The target is a DUF721 domain-containing protein from Saprospirales, and the sequence used here may represent a single domain of it. The binding site is largely helical, with a short stretch of loop, and mixes hydrophobic, polar and charged side chains.

Target sequence: MRQTNDQTLKEALYAFLNTNEKVKNKLFLAKINDFWQSKMGASITRYTTNVELKKHTLYFTITSAPLRHELSFSKEKIKEMMNEMLGESFVEEVVIR

The binder is a nanobody (VHH), with the starting sequence: EVQLVESGGGVVQPGGSLRLSCVASRIIFGIRIMAWYRQTPGNQRDWLATILRDGTTEYADSVKGRFTVSRDNAKNTVYLQMNSLRPEDTALYYCRDDLFDYWGQGTLVTVSS

This is the structural model for those sequences.
């Protein structure tokens, strides 16, 4: 039988906070991925190989140099679209790499 | 908000040609990642061709060699030149801003005898 005390309670609280942060990050990344795949055209999605969300910075890995260059002019609009979709100003920066 | 208007659709015989136009208005220069799609009744819209601001193009296998996309940035216009048309090319043709999800109203192309 597992017994818990004050130390185990602190560990549970810390794990809960970490789990909640990771859950939110995964949820928002999933929403962003779904939005990207369903709302962006084939011209863009064919060349998007990775999407990452680290803290408040959203990274898109684009394997076409011409497309990467083109998208770099629209980073602010992409940020606005994502935050509108998420319902909060969560994304602070968009990086096209 | 960008507004896209297609034109140039019509009825043509097999083997014929048509040139579609897509004019964008209310633009902060420019039209950026523009694409052509087509749709037949009861089906999803099929991607056909893309053109980027720098003129880079891409085509679906079904239209390679027969269709050519081009753009005139001064007129904020994208064109689709369709050659060697077949009955199966009969569809409603749309131009789209693939980044911002703006669609035109569509222009109908009918290829029949």
């Amino acid at each position: 039988m597992r017994q818990t005390n004050d130390q185990t309670l602190k560990e549970a609280l810390y794990a809960f906070l970490n789990t909640n942060e990771k859950v939110k990050n995964k949820l928002f990344l999933a929403k962003i991925n779904d939005f990207w795949q369903s709302k962006m055209g084939a011209s863009i999605t064919r060349y998007t190989t990775n999407v990452e969300l680290k803290k408040h910075t959203l990274y898109f890995t684009i394997t076409s140099a011409p497309l990467r260059h083109e998208l770099s002019f629209s980073k602010e609009k992409i940020k606005e679209m994502m935050n509108e979709m998420l319902g909060e100003s969560f994304v602070e920066e968009v990086v096209i790499r | 908000e960008v507004q896209l208007v297609e034109s140039g659709g019509g009825v043509v015989q097999p083997g014929g040609s048509l040139r579609l136009s897509c004019v964008a208005s209310r633009i902060i220069f420019g039209i950026r990642i523009m694409a052509w799609y087509r749709q037949t009744p009861g089906n999803q819209r099929d991607w056909l061709a893309t053109i980027l601001r720098d003129g880079t193009t891409e085509y679906a296998d079904s239209v390679k060699g027969r269709f050519t996309v081009s753009r005139d940035n001064a007129k904020n216009t994208v064109y689709l030149q369709m050659n060697s048309l077949r009955p199966e090319d009969t569809a409603l043709y749309y131009c789209r801003d693939d980044l911002f999800d703006y669609w035109g109203q569509g222009t109908l192309v009918t290829v029949s005898s």

Residues are numbered sequentially along each chain, not by an antibody convention. All structures and binding effects below are computed, and however plausible, none has been measured. Each trial mutates the binder and is compared with the reference, the best design so far, which is replaced only after a predicted gain.

## Trial 1: position 54

The first mutation, in CDR2, is aspartate 54 to serine. The aspartate only grazes the target's Pro66. Predicted binding is essentially unchanged. Ser54 lies loosely against the target's Glu70, and the binder's Asp98 adds a hydrogen bond to the backbone of target Ala42. The binder's Arg53, however, loses its salt bridge to Glu70, so the changes may cancel.

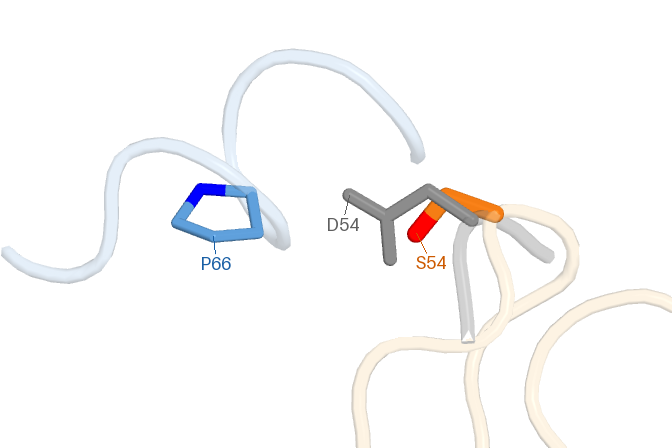
Aspartate 54 to serine beside target Pro66, with the old side chain in gray, the new in orange and target residues in blue. These views use one predicted model apiece and draw its polar contacts as dashes; the description keeps to bonds found in a majority of the models.

## Trial 2: positions 53 and 96

Arginine 53 to phenylalanine in CDR2 is paired with arginine 96 to asparagine in CDR3. Arg53 forms a salt bridge with the target's Glu70, and Arg96 hydrogen-bonds to the backbone of its Lys39. The result is a large predicted loss. Phe53 scarcely reaches Glu70, and Asn96 makes no stable contact. Although the binder's Arg32 takes over the salt bridge, this appears insufficient, and the two mutations' effects cannot be separated.

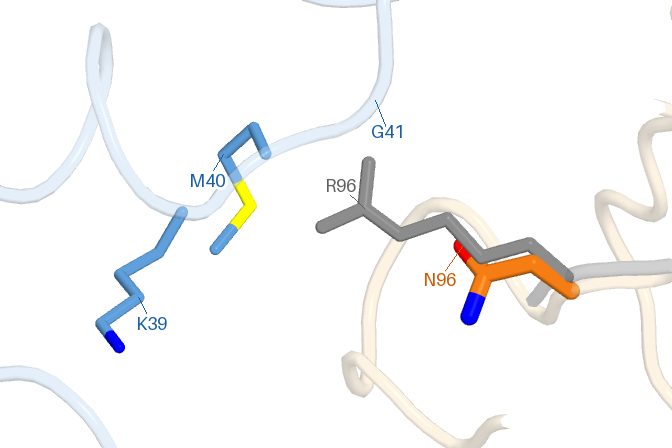
Arginine 96 to asparagine, with target Lys39, Met40 and Gly41.

## Trial 3: positions 32 and 56

This trial combines arginine 32 to lysine in CDR1 with threonine 56 to valine in CDR2. Arg32 brushes the target's Glu70 and Ser74, while Thr56 rests on its Pro66. Neither gain nor loss is predicted. Both replacements keep these contacts, probably because lysine preserves the charge and valine the shape.

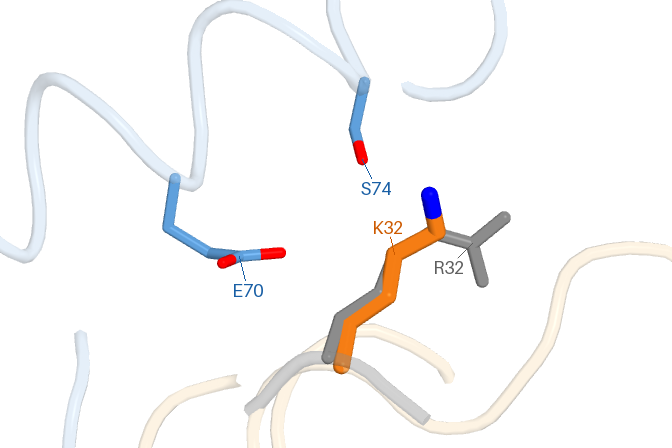
Arginine 32 to lysine, with target Glu70 and Ser74.

## Trial 4: positions 54 and 58

Aspartate 54 to serine returns, now with glutamate 58 to aspartate, also in CDR2. Asp54 grazes the target's Pro66, while Glu58 makes a salt bridge with its Arg46 and a hydrogen bond with its Tyr47. The pair gives a predicted gain and becomes the reference. Asp58 keeps both interactions, and the binder's Asp98 again bonds to target Ala42. Since Ser54 alone is neutral, the benefit probably comes from Asp58 or from the combination. A shorter acid may hold the same partners while giving up less flexibility.

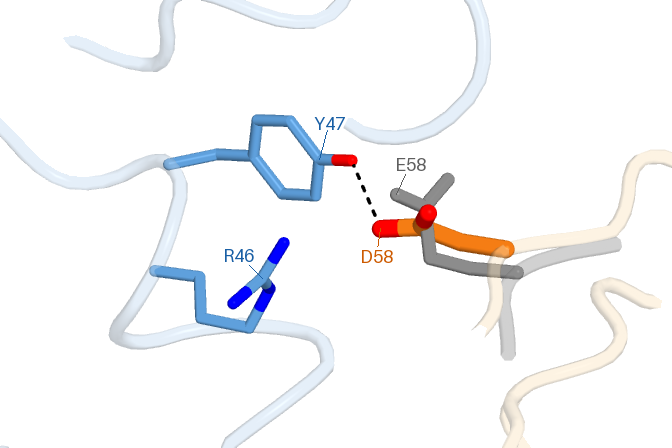
Glutamate 58 to aspartate, with target Arg46 and Tyr47.

## Trial 5: position 33

In CDR1, the mutation is isoleucine 33 to methionine. The isoleucine sits against the target's Ile44 and Glu70. A loss is predicted. Met33 keeps both partners and also reaches Leu67, but the binder's Tyr37 loses its hydrogen bond to target Ala42, and Asp98 loses its hold on target Gly41. The longer side chain may shift the binder, buying local contact at the expense of polar bonds elsewhere.

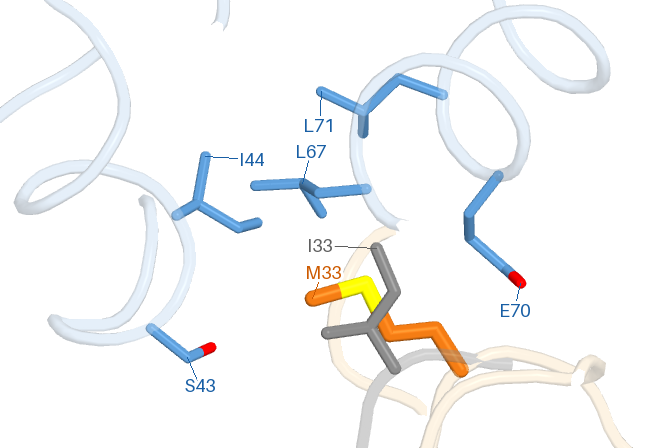
Isoleucine 33 to methionine, with target Ser43, Ile44, Leu67, Glu70 and Leu71.

## Trial 6: positions 58 and 96

Aspartate 58 to isoleucine is tested with arginine 96 to methionine. Asp58 engages the target's Arg46 and Tyr47, and Arg96 the backbone of its Lys39. Together they produce a large predicted loss. Ile58 merely leans on Tyr47, Met96 hardly meets the target, and the binder's Asp98 loses bonds to the backbone of target Ala42 and Ser43. Hydrophobic side chains cannot reproduce the original polar bonds, a likely cause, though the share of each mutation is unknown.

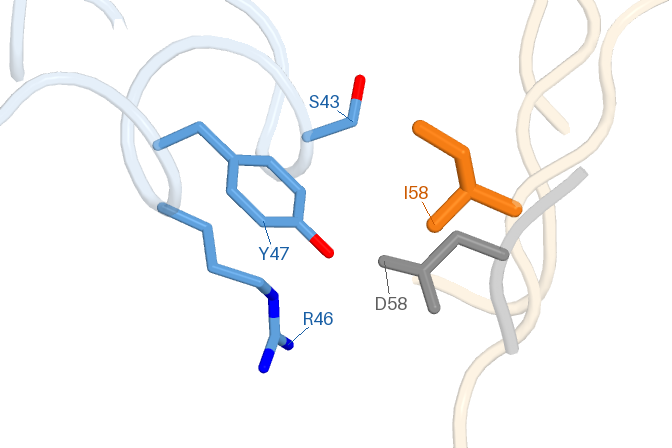
Aspartate 58 to isoleucine, with target Ser43, Arg46 and Tyr47.

## Trial 7: position 35

Alanine 35 to valine alters a CDR1 residue that only skims the target's Ser43. The predicted loss is large. Val35 makes no more contact than alanine, while the binder's Thr50 loses its hydrogen bond to Ser43 and Asp98 no longer lies against that residue. The branched side chain probably crowds the neighbours that hold the serine.

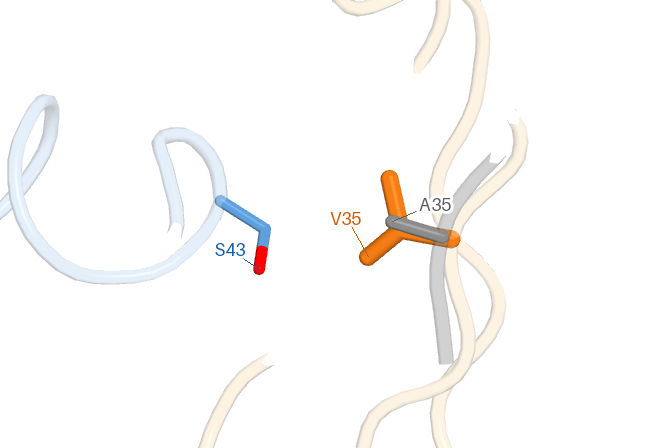
Alanine 35 to valine, with target Ser43.

## Trial 8: position 100

The CDR3 mutation phenylalanine 100 to aspartate replaces a ring lying against the target's Lys77 and Met81. Predicted binding stays about level. Asp100 forms a salt bridge with Lys77, while the binder's Leu99 loses contact with target Ile78. The new charge pair seems to offset the lost packing, as lysine offers both a greasy stem and a charged tip.

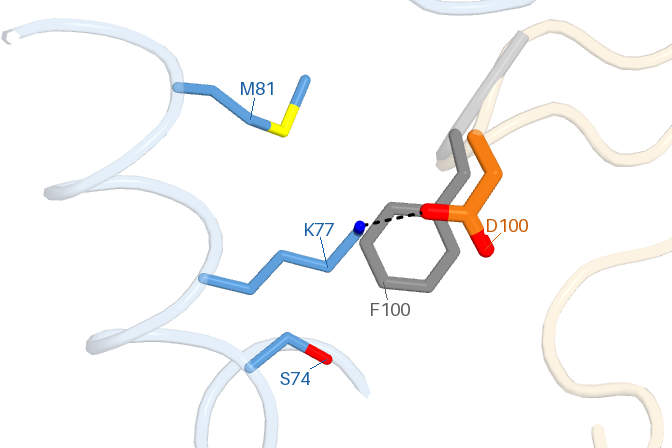
Phenylalanine 100 to aspartate, with target Ser74, Lys77 and Met81.

## Trial 9: positions 54 and 99

Serine 54 to arginine accompanies leucine 99 to glycine in CDR3. Ser54 is in light contact with the target's Glu70, and Leu99 nestles against its Ile44 and Ile78. The outcome is a predicted loss. Arg54 reaches target His69, but Gly99 has no side chain to cover the hydrophobic patch, and the binder's Asp58 loses its salt bridge to target Arg46. The uncovered patch is a plausible cause, although neither mutation is tested alone.

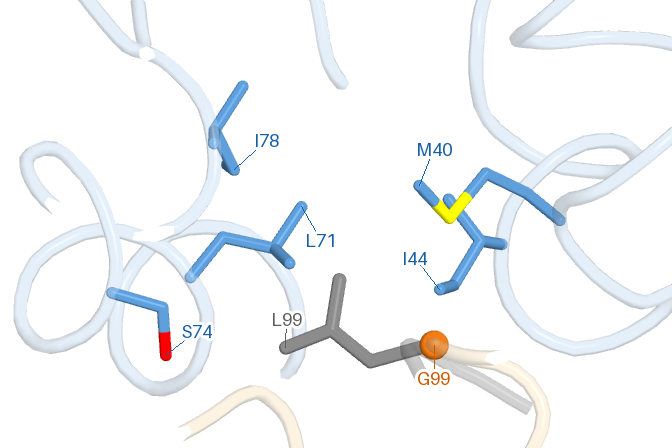
Leucine 99 to glycine, with target Met40, Ile44, Leu71, Ser74 and Ile78.

## Trial 10: positions 58 and 98

Here the mutations are aspartate 58 to lysine and, in CDR3, aspartate 98 to methionine. Asp58 pairs with the target's Arg46 and Tyr47, while Asp98 hydrogen-bonds along its Gly41, Ala42 and Ser43. A large predicted loss follows. The binder cannot be placed reliably, so no new contacts can be described. Lysine would face a like charge in Arg46, and methionine lacks the carboxylate to accept those side-chain hydrogen bonds. Either could be responsible.

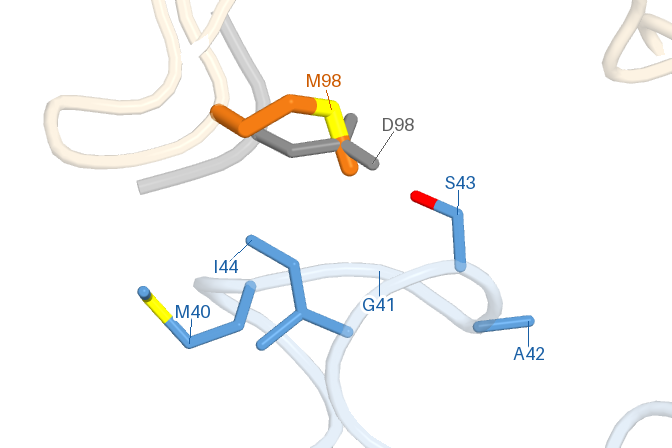
Aspartate 98 to methionine, with target Met40, Gly41, Ala42, Ser43 and Ile44.

## Trial 11: position 56

Threonine 56 to serine removes a methyl group from a residue resting on the target's Pro66. The prediction shows no appreciable change. Ser56 keeps the contact, as valine does in trial 3, suggesting that neither the methyl nor the hydroxyl is essential.

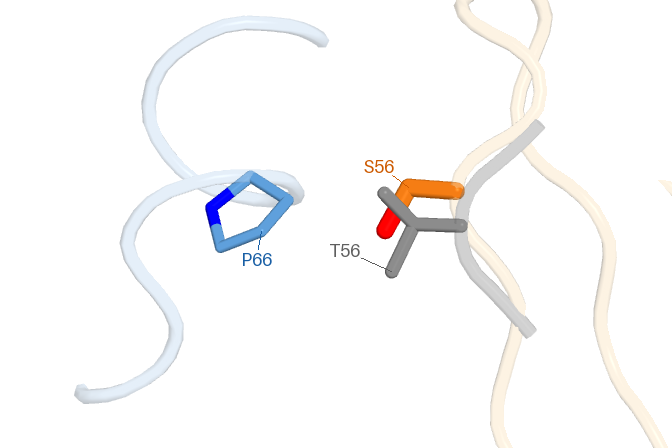
Threonine 56 to serine, with target Pro66.

## Trial 12: position 35

The mutation alanine 35 to leucine revisits the residue that skims the target's Ser43. It brings a predicted loss. Leu35 reaches target Gly41, but the binder's Ile33 parts from target Ile44, and Asp98 loses a hydrogen bond to Ser43. Crowding is again likely. Size alone cannot explain it, since the smaller valine costs more, perhaps because it branches closer to the backbone.

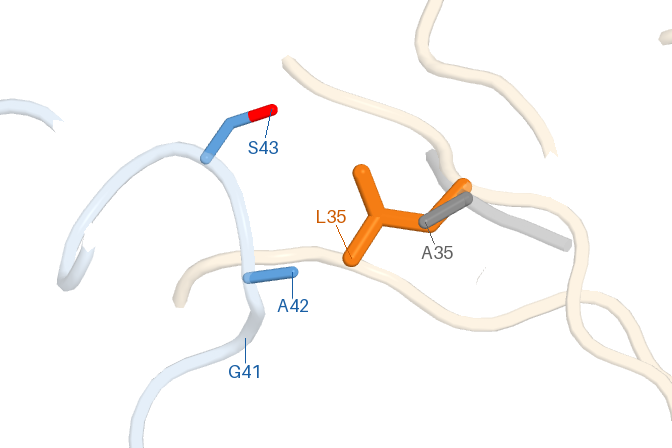
Alanine 35 to leucine, with target Gly41, Ala42 and Ser43.

## Trial 13: positions 52 and 101

Leucine 52 to serine in CDR2 is joined by aspartate 101 to tyrosine in CDR3. Leu52 covers the target's Pro66 and Leu67, whereas Asp101 only brushes its Lys39. The variant shows a large predicted loss. Tyr101 settles against the target's Phe35, Lys39 and Met40, but Ser52 gives up the leucine's packing, and the binder's Thr50 and Asp98 loosen around target Ser43. Lost hydrophobic cover, a shift imposed by the tyrosine, or both may be at work.

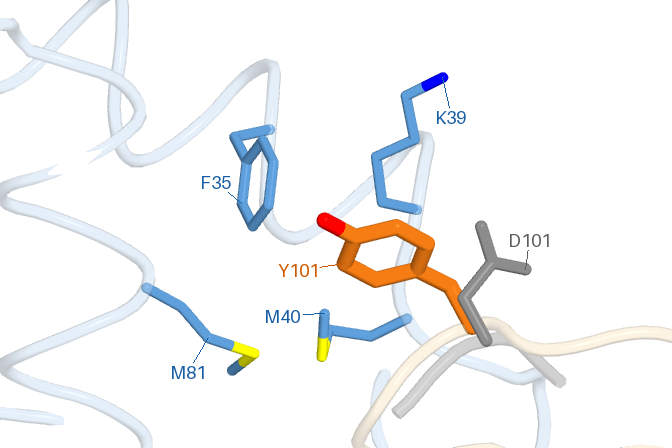
Aspartate 101 to tyrosine, with target Phe35, Lys39, Met40 and Met81.

## Trial 14: position 101

Aspartate 101 to glutamate lengthens the acid that brushes the target's Lys39. The predicted effect is neutral. Glu101 does form a salt bridge with the lysine, but such a pair at the rim of an interface may be worth little when water competes for both charges.

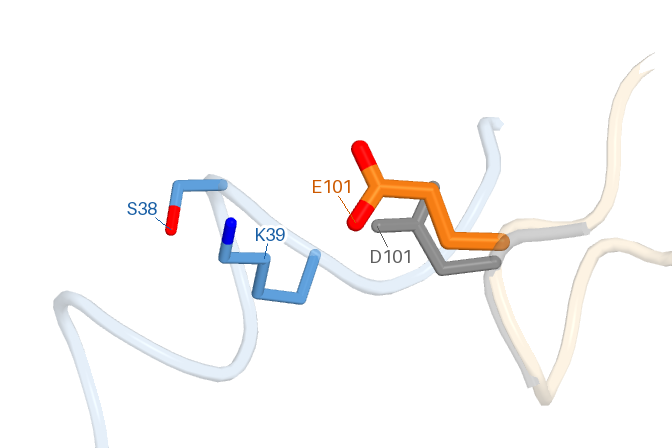
Aspartate 101 to glutamate, with target Ser38 and Lys39.

## Trial 15: position 50

In CDR2, threonine 50 to serine changes a residue that both contacts and hydrogen-bonds to the target's Ser43. No clear gain or loss is predicted. Ser50 retains only a faint contact, and the binder's Asp98 loses its bond to target Ala42, while Asp58 closes against target Tyr47. The threonine's hydrogen bond therefore seems dispensable on its own.

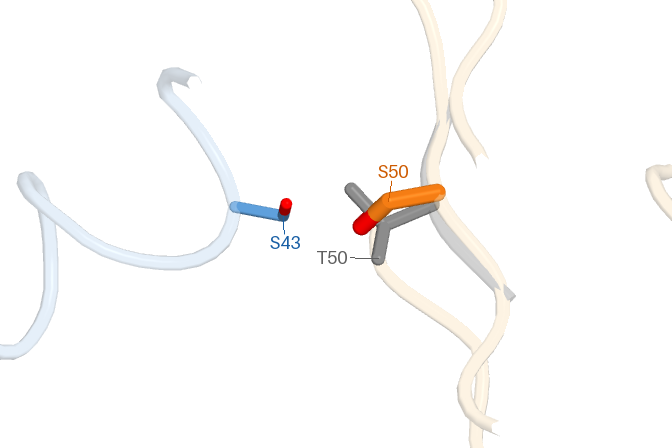
Threonine 50 to serine, with target Ser43.

## Trial 16: position 31

Isoleucine 31 to methionine affects a CDR1 residue with no stable target contact. The mutation yields a predicted gain, and this design becomes the reference. Met31 makes no lasting contact either, but the binder's Phe29, Arg32 and Leu52 now lie against the target's Lys77, Phe73 and Glu70, respectively. The effect appears indirect, perhaps because an unbranched residue lets the loop settle differently.

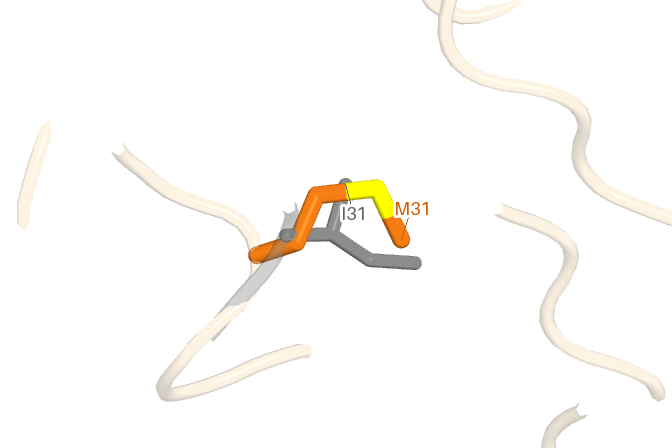
Isoleucine 31 to methionine, with no target residue near enough to be drawn.

## Trial 17: positions 32 and 98

Arginine 32 to tyrosine is combined with aspartate 98 to leucine. Arg32 now forms a salt bridge with the target's Glu70 and contacts its Phe73, while Asp98 bonds along Gly41 to Ser43 of the target. Predicted binding suffers a large loss. Tyr32 keeps only Phe73, and Leu98 exchanges its hydrogen bonds for contact with target Ile44. The binder's Arg96 also ends up near the like charge of target Lys39. Losing both sets of polar interactions probably outweighs the new packing.

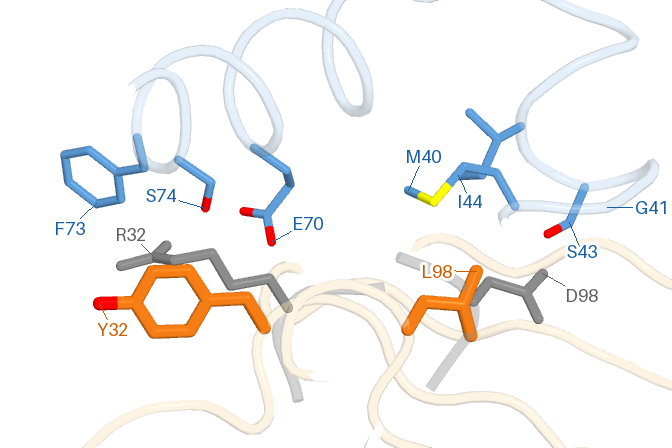
Aspartate 98 to leucine and arginine 32 to tyrosine, with target Met40, Gly41, Ser43, Ile44, Glu70, Phe73 and Ser74.

## Trial 18: positions 33 and 98

This trial pairs isoleucine 33 to arginine with aspartate 98 to glutamine. Ile33 sits among the target's Ile44, Leu67, Glu70 and Leu71, and Asp98 holds its Gly41 to Ser43 segment. Again the predicted loss is large, and no dependable binding position emerges. Arginine would bring a charge into a mostly hydrophobic patch, and glutamine may be too long for the aspartate's bonding geometry, but these explanations cannot be distinguished.

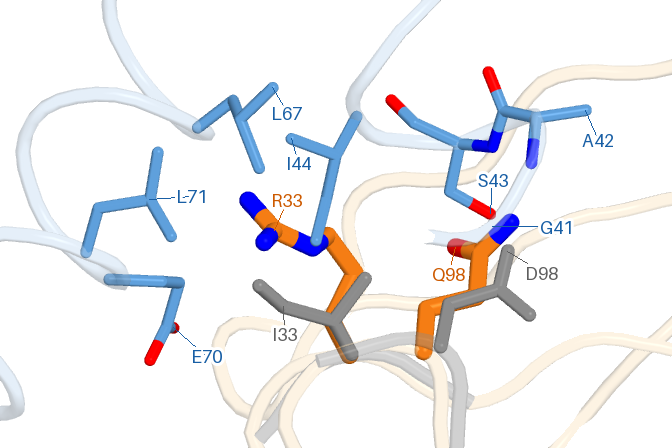
Aspartate 98 to glutamine and isoleucine 33 to arginine, laid onto the earlier design's pose, with target Gly41, Ala42, Ser43, Ile44, Leu67, Glu70 and Leu71.

## Trial 19: positions 33 and 35

Isoleucine 33 to leucine is made together with alanine 35 to histidine. Ile33 occupies the patch around the target's Ile44 and Leu67, and Ala35 skims its Ser43. The pair incurs a large predicted loss, leaving the binder's placement too uncertain to read contacts from. Histidine would fit the pattern of poorly tolerated larger residues at position 35, though leucine's altered branching may also contribute.

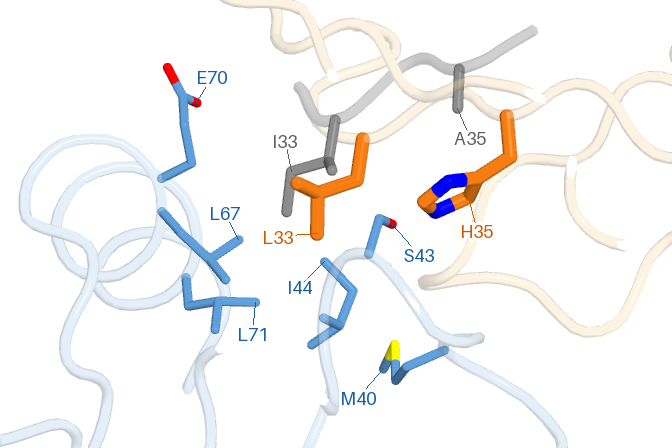
Isoleucine 33 to leucine and alanine 35 to histidine, with target Met40, Ser43, Ile44, Leu67, Glu70 and Leu71.

## The resulting design

The best design is that of trial 16, carrying isoleucine 31 to methionine, aspartate 54 to serine and glutamate 58 to aspartate. It shows a large predicted gain over the start, and its interface is modelled with confidence.

Its sequence is: EVQLVESGGGVVQPGGSLRLSCVASRIIFGMRIMAWYRQTPGNQRDWLATILRSGTTDYADSVKGRFTVSRDNAKNTVYLQMNSLRPEDTALYYCRDDLFDYWGQGTLVTVSS

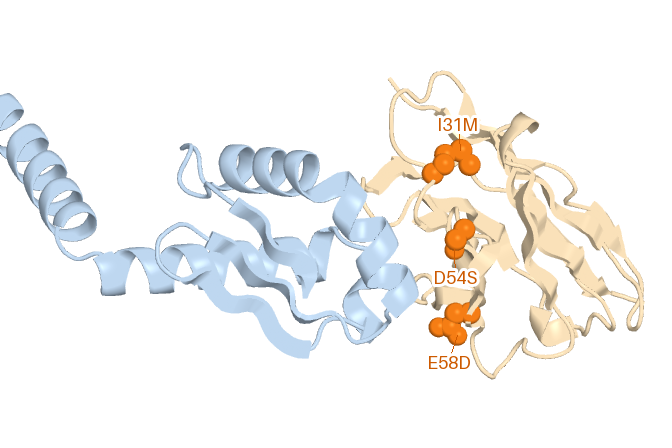
The final complex, with the target in pale blue, the binder in pale orange and side chains that differ from the start as orange spheres.

The predictions favor a binder that meets the target's Lys39 to Ser43 segment with hydrogen bonds, supplied here by Asp98, Arg96 and the framework residue Tyr37. Every variant replacing Asp98 or Arg96 shows a large predicted loss, although each carries a second mutation. Nearby, binder position 35 does best as alanine. The target's Arg46 and Tyr47 suit an acid at position 58, with aspartate apparently preferred, and its Glu70 pairs with a binder arginine, Arg32 in the final design.

The hydrophobic surface formed by the target's Ile44, Pro66, Leu67, Leu71 and Ile78 is best covered, in these models, by the binder's Ile33, Leu52 and Leu99. Methionine is favored over isoleucine at position 31, seemingly for its effect on neighbouring residues. There is more freedom elsewhere in the binder: position 50 accepts serine, 56 serine or valine, 100 aspartate and 101 glutamate, all without predicted gain. The predictions argue against enlarging position 35, lengthening Ile33, shrinking the two leucines or removing the acids at 58 and 98. Added contacts tend not to pay when they disturb the bonds to the target's Gly41, Ala42 and Ser43.